User: An arginine sits on a helix near the start of my target, a PepSY domain-containing protein from a Chloroflexota bacterium, and I have a nanobody design for the surface around it.

The target sequence is: MISRERAIEIARAEIENQGVMSLEGRDTVAEVDGDELHVYFPISDSKNRGGEPHVRISLAGGEVTDVRYTQ

The starting nanobody is: QVQLQESGGGLVQPGGSLRLSCAASGDIINIDAMGWYRQAPGHQRELVAVKSSDGTTTYTESVKGRFTISRDNARKMVYLQMNSLKPEDTAVYYCNALIDRLRGGREITVEYWGQGTQVTVSS

Folding the sequences together gives this model.
């Protein structure tokens, strides 16, 4: 099992590595969903528009199992 | 909702000491991790030290042996004792926390940042 802190680090690194969307100006929120951590990065400033990154990470081994960019 | 408030920054001579404090307040179930990052002009923000709720402690290599992080869980405080300060420690220091809270009846974890406090090490 990996910690939520470590899983969030993995999630951030994945979004930065993909380079689709910047994490600048975004909050970090995480929610446990079964054996996974669902990490997402909503825009901090309510005046901004756009999608947000979502990552799912296995808490057993730290594997990234899903990456999506929503709105 | 949740706020982090830093204190203890300032100007100090090389070899001197400072103690930073940060208080978390608001609607908090648990604090998974609290710690410190720093950012010097022209550099990316970097981890300095973090202490998790299970007692696990991590330091960036350049501060090991000189800096000590501690937490007071009852008061929701984190501290950074900075000894043997060097000019390269000059930066804005940010309190950072991973905090569990309720949203719509479910538990979520949210990352919070303080405003930053300036530490300047100069003769």
């Amino acid at each position: 099992m990996i910690s939520r802190e470590r899983a969030i680090e993995i999630a951030r690194a994945e979004i930065e590595n993909q380079g689709v969307m910047s994490l600048e100006g975004r909050d970090t929120v995480a929610e446990v969903d079964g054996d996974e951590l669902h990490v997402y990065f909503p825009i901090s400033d309510s005046k901004n528009r756009g999608g947000e990154p979502h990552v799912r990470i296995s808490l057993a081994g730290g594997e990234v199992t899903d990456v999506r960019y929503t709105q | 909702q949740v706020q982090l408030q830093e204190s203890g920054g300032g100007l100090v001579q090389p070899g001197g000491s400072l103690r930073l404090s940060c208080a978390a307040s608001g609607d908090i179930i648990n604090i998974d991790a609290m710690g410190w990052y720093r950012q010097a002009p022209g550099h990316q923000r970097e981890l300095v030290a973090v202490k998790s709720s299970d007692g696990t402690t991590t330091y960036t290599e350049s501060v090991k042996g000189r800096f000590t992080i501690s937490r007071d869980n009852a008061r929701k405080m984190v501290y950074l004792q900075m000894n043997s300060l060097k000019p390269e420690d000059t930066a804005v220091y940010y309190c950072n926390a991973l905090i569990d809270r309720l949203r719509g009846g479910r538990e979520i974890t949210v990352e919070y940042w303080g405003q930053g406090t300036q530490v300047t090490v100069s003769s």

How do they meet?

Reply: That arginine is R4, which shares its helix with E5, I8 and R12. The target's strands add T28, V29, A30, E31 and Y40. The nanobody's CDR1 and CDR2 loops meet the helix, while CDR3 reaches both helix and strands, pairing its backbone with target T28 and A30. Numbering is sequential along each chain and follows no antibody scheme. All structures and outcomes here are computed, by comparing predicted interfaces, rather than measured.

User: The first candidate is T56S in CDR2, where the threonine has no stable contact with the target. Is it predicted to bind worse than the starting design?

Reply: No, it is predicted to bind better, and T56S is carried forward. The serine makes no lasting contact either, although binder R103 gains a salt bridge to target E31. Nothing at position 56 itself explains the gain.

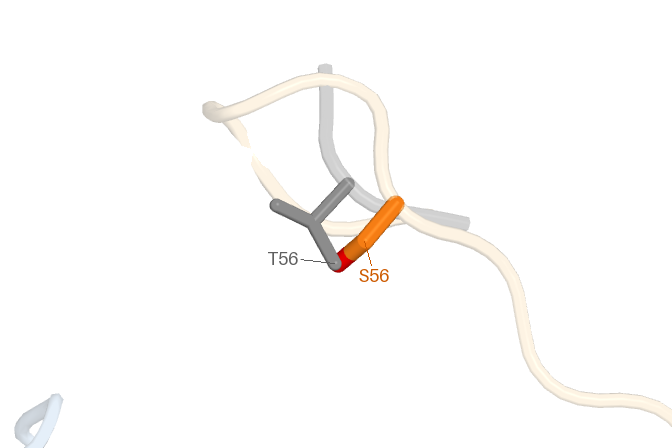
T56S is shown with the old side chain gray and the new one orange; target residues, blue in close-ups, are too distant to appear here. The close-ups each come from a single predicted structure, whose polar contacts are dashed; a bond that most other predictions lack is treated as absent in the text.

User: Binder L98 in CDR3 rests against target E5 and I8. Does L98G gain or lose predicted affinity compared with the running best?

Reply: It loses a great deal of predicted affinity, and the nanobody can no longer be placed reliably on the target. Glycine has no side chain, so it probably leaves a hollow against the helix and loosens the base of the loop.

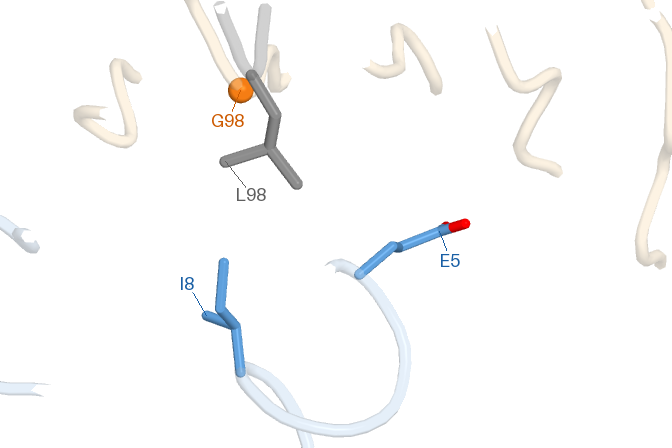
L98G is shown with target E5 and I8.

User: Binder R106 in CDR3 lies against target E31 and forms a salt bridge with it. Does R106Y bring about stronger predicted binding?

Reply: No, predicted binding weakens sharply, and no trustworthy arrangement of the complex emerges. A neutral tyrosine ring cannot replace the charge pairing with E31, which may be the cause.

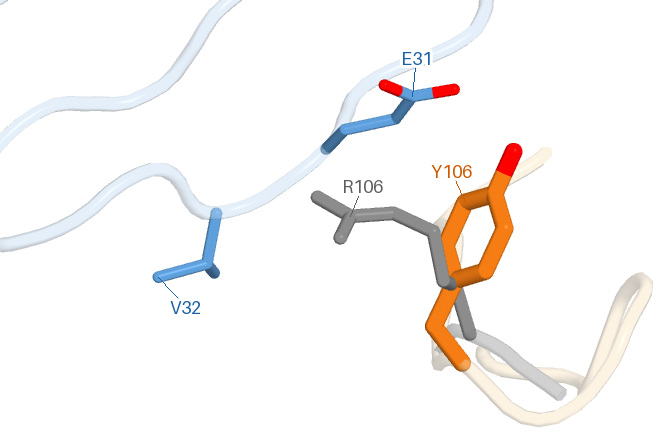
R106Y is shown with target E31 and V32.

User: Binder N30 in CDR1 has no consistent partner on the target. Is N30R expected to bind worse than the running best?

Reply: Yes, it is expected to be worse. The new arginine comes close to target R4, and the two positive charges probably repel each other.

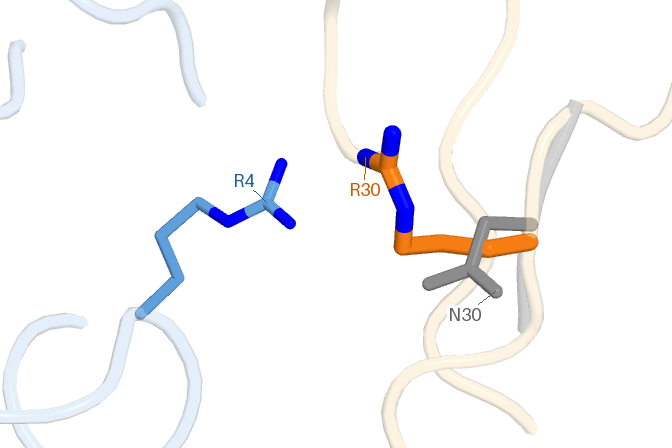
N30R is shown with target R4.

User: Binder I108 in CDR3 sits against target V29 and E31. Explain whether I108V gains or loses modelled affinity.

Reply: It loses modelled affinity. Valine touches the same residues, but binder R103 gives up both its salt bridge to target E31 and its hydrogen bond to target Y40. Isoleucine's extra carbon may help hold the loop where R103 can reach them.

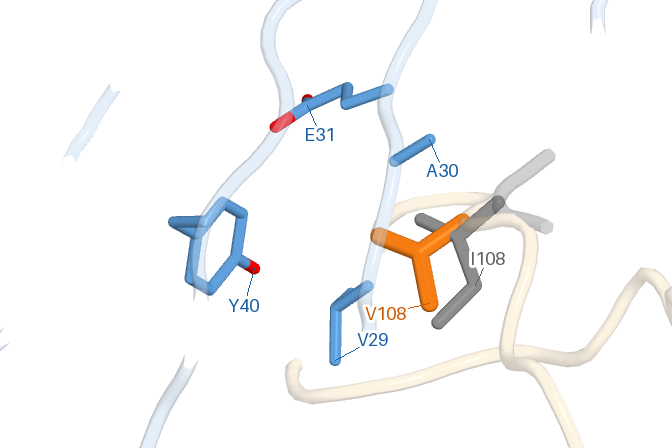
I108V is shown with target V29, A30, E31 and Y40.

User: In the running best, binder A33 in CDR1 is tucked against target E5. Does A33S strengthen binding in the prediction?

Reply: No, predicted binding weakens. Serine only grazes E5, and although binder V50 now meets that glutamate, binder R103 loses its salt bridge to target E31. A hydroxyl may be less comfortable in this spot than a plain methyl group.

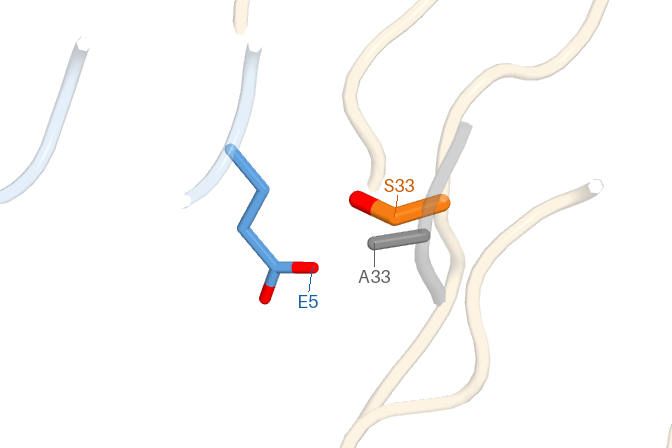
A33S is shown with target E5.

User: A33Y replaces that same alanine beside target E5 with an aromatic residue. Is this candidate predicted to bind worse than the running best?

Reply: Yes, far worse, and the prediction settles on no dependable complex. There are no new contacts to interpret, but a tyrosine ring is plausibly too large for the space next to the helix.

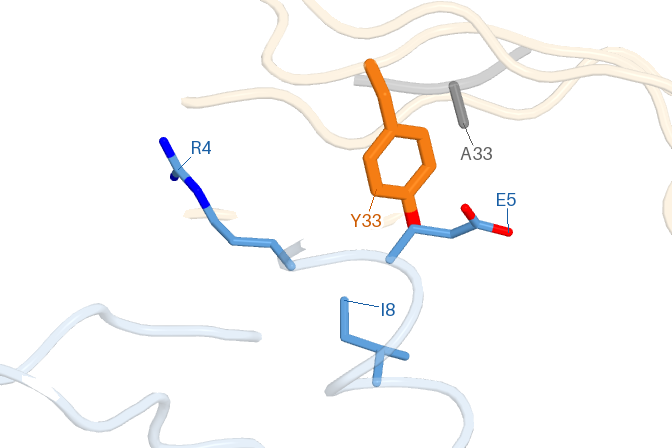
A33Y is shown with target R4, E5 and I8.

User: Binder D100 in CDR3 forms a salt bridge with target R4. Does D100G gain or lose computed affinity?

Reply: It loses computed affinity by a wide margin, leaving the nanobody's placement uncertain. Glycine removes the negative charge that pairs with R4 and adds backbone flexibility, and either could contribute.

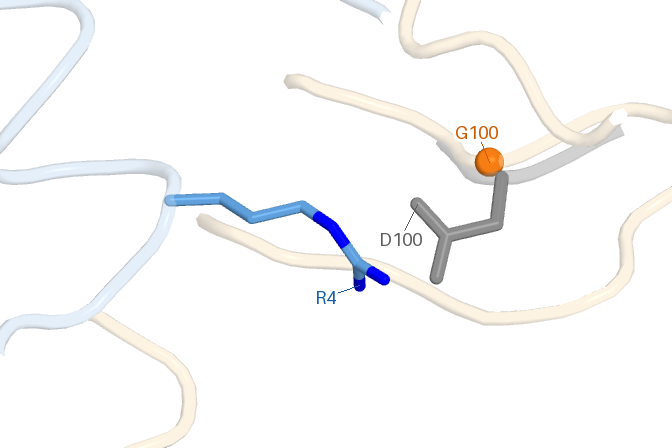
D100G is shown with target R4.

User: Binder D32 in CDR1 forms a salt bridge with target R4 in the starting design, but only brushes it in the running best. Does D32L bring about stronger predicted binding?

Reply: Yes, much stronger binding is predicted, and D32L joins T56S in the running best. Leucine settles against R4, although binder R103 loses its salt bridge to target E31. Arginine offers a hydrocarbon stem and a flat face as well as a charge. Covering that surface is probably worth more than a poorly engaged aspartate, especially as binder D100 already supplies a countercharge.

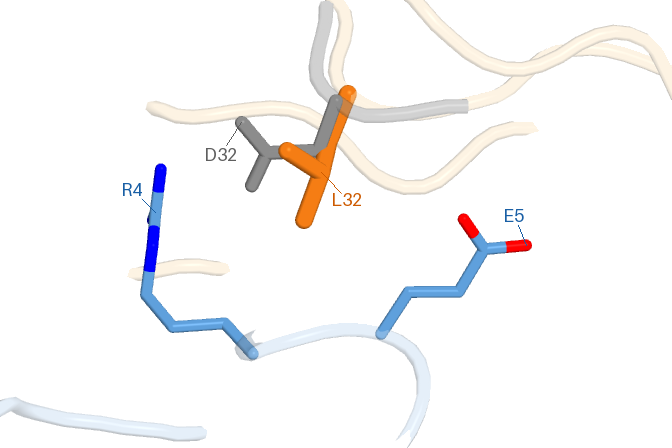
D32L is shown with target R4 and E5.

User: Binder A33 now makes only glancing contact with target E5. Is A33V expected to bind worse than the new running best?

Reply: Yes, it is expected to be far worse, even though valine makes fuller contact with E5. The contacts alone do not explain this. Together with serine and tyrosine, it suggests that the position has little room for anything beyond a methyl group.

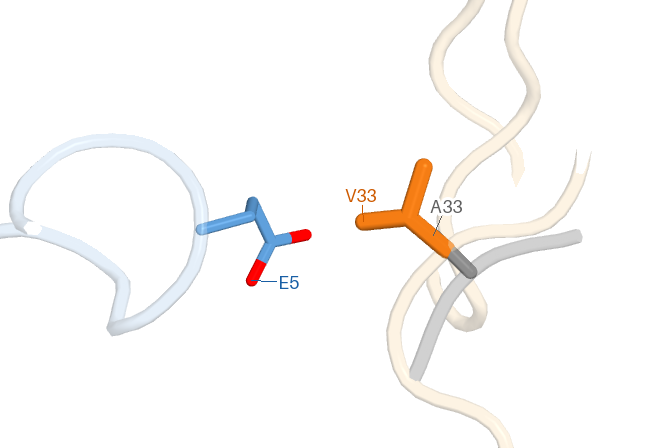
A33V is shown with target E5.

User: D100T puts a small polar residue in place of the binder aspartate that pairs with target R4. Explain whether it gains or loses predicted affinity.

Reply: Predicted affinity falls steeply, with no credible bound arrangement. Threonine can form hydrogen bonds and is far less flexible than glycine, yet both substitutions are costly. The missing negative charge is the likeliest common cause.

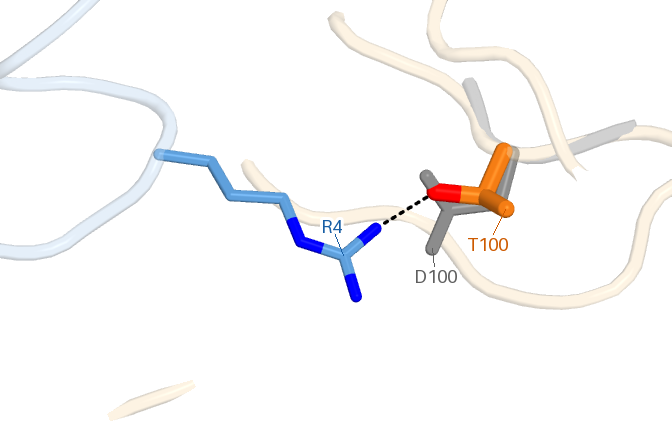
D100T is shown with target R4.

User: L98N changes the binder leucine that lies on target E5 and I8. Does it give stronger modelled binding than the running best?

Reply: No, modelled binding is much weaker, and the position of the nanobody is unresolved. Asparagine is close to leucine in size but polar. Alongside the glycine result, this suggests that the patch around I8 needs a nonpolar partner of some bulk.

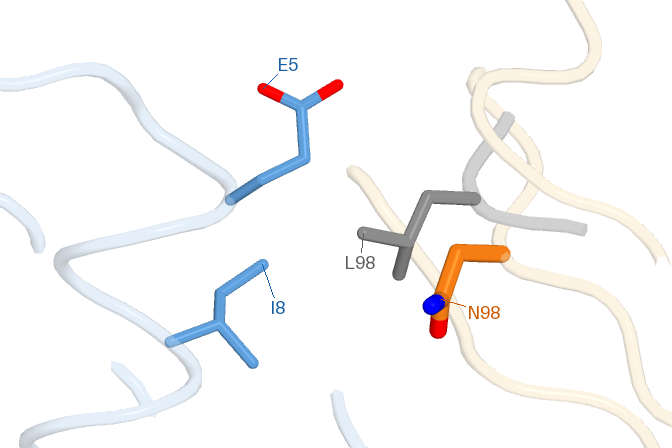
L98N is shown with target E5 and I8.

User: Binder L32 leans on target R4, and L32I swaps it for its isomer. Is that candidate predicted to bind worse?

Reply: Yes, it is predicted to be far worse. Isoleucine touches both R4 and E5 of the target, so no lost contact accounts for the drop. Shape may be responsible, since isoleucine branches right beside the backbone and could crowd a space that leucine fits.

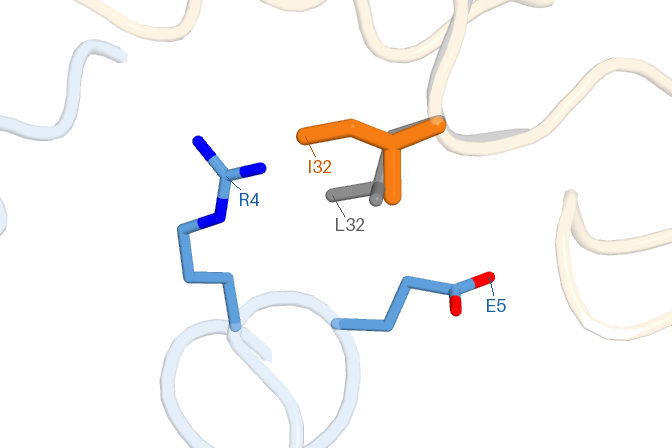
L32I is shown with target R4 and E5.

User: Binder R103 in CDR3 makes a hydrogen bond to target Y40. Does R103Y gain or lose computed affinity against the running best?

Reply: It suffers a large loss of computed affinity. The tyrosine finds no stable partner on the target. Its rigid ring probably cannot mimic the way a long, flexible arginine reaches Y40, and it brings no positive charge near target E31.

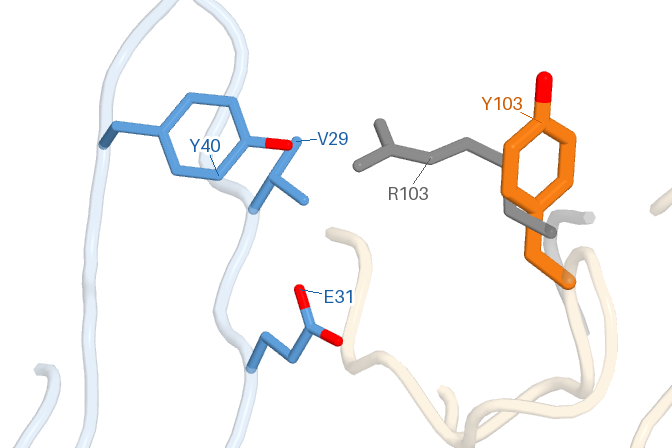
R103Y is shown with target V29, E31 and Y40.

User: Binder V110 in CDR3 rests on target V29. Does V110L lead to stronger predicted binding?

Reply: No, predicted binding weakens greatly. Leucine still touches V29, so the contacts leave the loss unexplained. The binder residues on either side pair their backbones with the target strand, and valine's preference for an extended backbone may matter in this stretch.

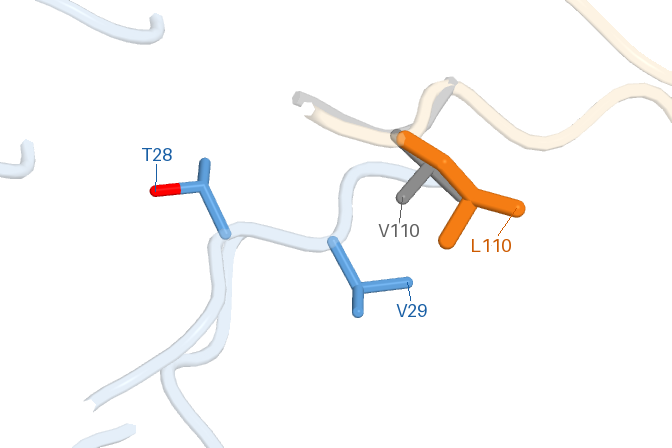
V110L is shown with target T28 and V29.

User: R103G removes the binder side chain that hydrogen-bonds to target Y40. Is it modelled as a worse binder than the running best?

Reply: Yes, it is modelled as worse, though by less than the tyrosine candidate. Glycine keeps no regular contact with the target. Losing arginine's interactions probably hurts in both cases, and accommodating a bulky ring may add a further cost.

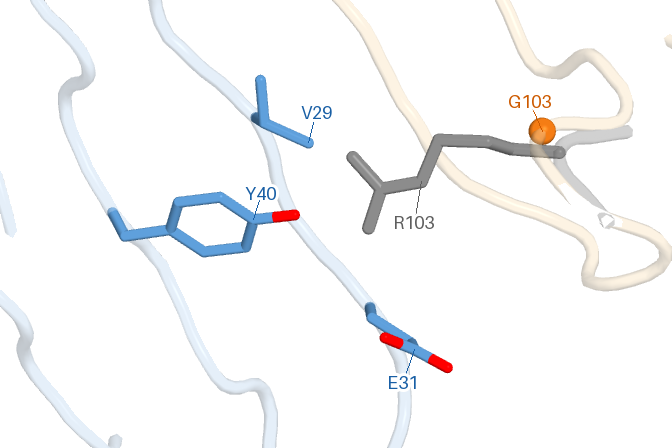
R103G is shown with target V29, E31 and Y40.

User: Binder E111 in CDR3 forms a salt bridge with target R12. It also lies against target T28, with one hydrogen bond between their backbones and another involving a side chain. Explain whether E111M gains or loses predicted affinity.

Reply: It gains predicted affinity, so E111M is kept along with T56S and D32L. Methionine gives up the salt bridge and the side-chain hydrogen bond, but lies along R12 and T28 and preserves the backbone pairing. Elsewhere, binder A33 closes onto target E5, binder T109 meets target I8, and binder R103 regains its salt bridge to target E31. A flexible nonpolar chain may suit the stem of R12 better than a charge does, though the gain could also reflect better seating across the interface.

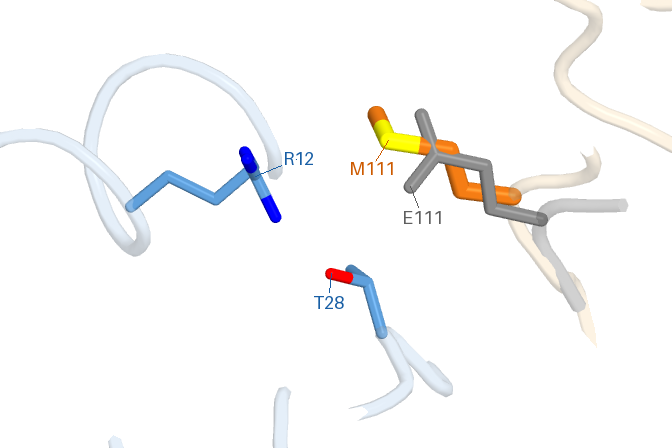
E111M is shown with target R12 and T28.

User: With methionine now next to it, binder V110 still contacts target V29. Does V110L bring about stronger predicted binding in this setting?

Reply: No, predicted binding is again much weaker. This time leucine only skims target T28 and V29. A large loss with either neighbour suggests that the preference for valine belongs to the position itself.

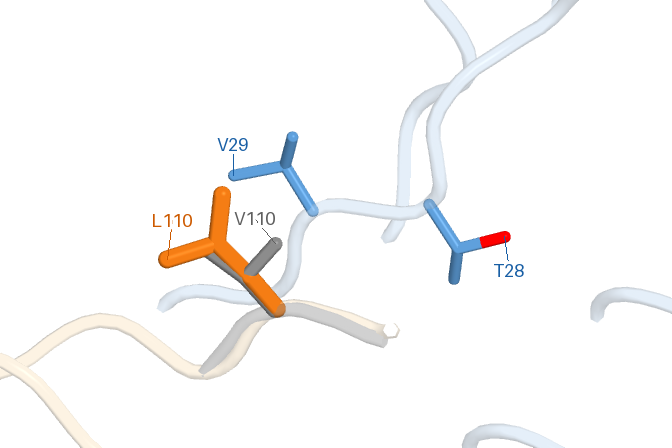
V110L is shown with target T28 and V29.

User: Binder T109 in CDR3 hydrogen-bonds to target R4, touches target I8 and pairs its backbone with target A30. Is T109F expected to bind worse than the running best?

Reply: Yes, it is expected to be far worse. Phenylalanine keeps the backbone bond and presses against target R4, A30 and L37, but the hydrogen bond to R4 and the contact with I8 disappear. Binder D100 also loses its salt bridge to R4. The ring seems to disrupt the polar network around that arginine, at a cost the new packing does not repay.

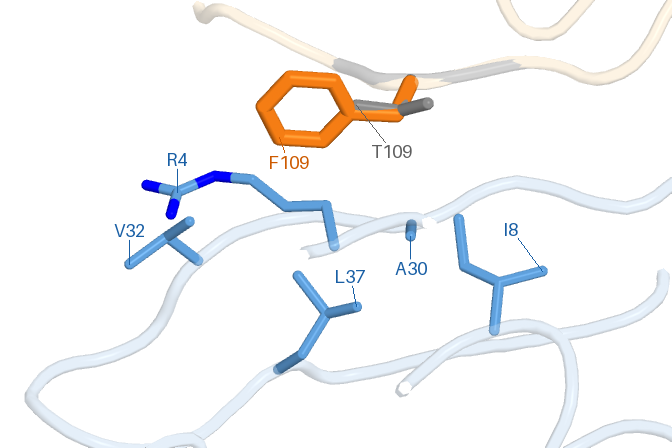
T109F is shown with target R4, I8, A30, V32 and L37.

User: Which design comes out best overall?

Reply: The one carrying D32L, T56S and E111M. It is predicted to bind far better than the starting nanobody, and its interface is modelled with confidence.

Its sequence is: QVQLQESGGGLVQPGGSLRLSCAASGDIINILAMGWYRQAPGHQRELVAVKSSDGSTTYTESVKGRFTISRDNARKMVYLQMNSLKPEDTAVYYCNALIDRLRGGREITVMYWGQGTQVTVSS

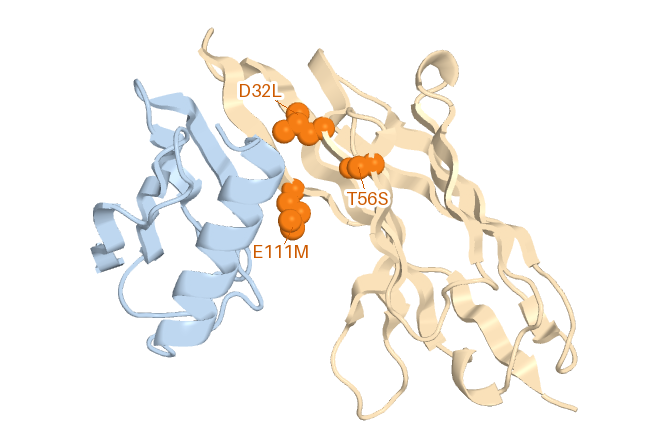
The whole final complex is shown with the target pale blue, the binder pale orange and the side chains changed by D32L, T56S and E111M as orange spheres.

User: What does this target want from a binder?

Reply: The predictions favor surrounding target R4 with complementary binder residues: a negative charge at D100, a small hydrogen-bonding side chain at T109 and a nonpolar cover at L32, where isoleucine is no substitute. Along the same helix, they favor a tiny A33 and a hydrogen-bonding S52 beside target E5, a hydrophobic L98 over target E5 and I8, and M111 along target R12. At both target arginines, replacing an acidic neighbour with a suitably shaped nonpolar one helps, but the D100 salt bridge is worth keeping.

On the strands, they favor backbone pairing from binder positions 109 and 111 to target A30 and T28, with the beta-branched I108 and V110 over target V29 and R103 reaching target Y40 and E31. Binder S56 is preferred to threonine and R106 to tyrosine, although neither has a steady target contact in the final complex.

The predictions argue against a positive charge near target R4 at binder position 30, extra bulk at 33, 109 or 110, a shorter side chain at 108, glycine or a polar residue at 98, and removing the charge at 100 or 103. Touching more of the target is a poor guide by itself, since A33V, L32I and T109F all add packing and all lose much predicted affinity.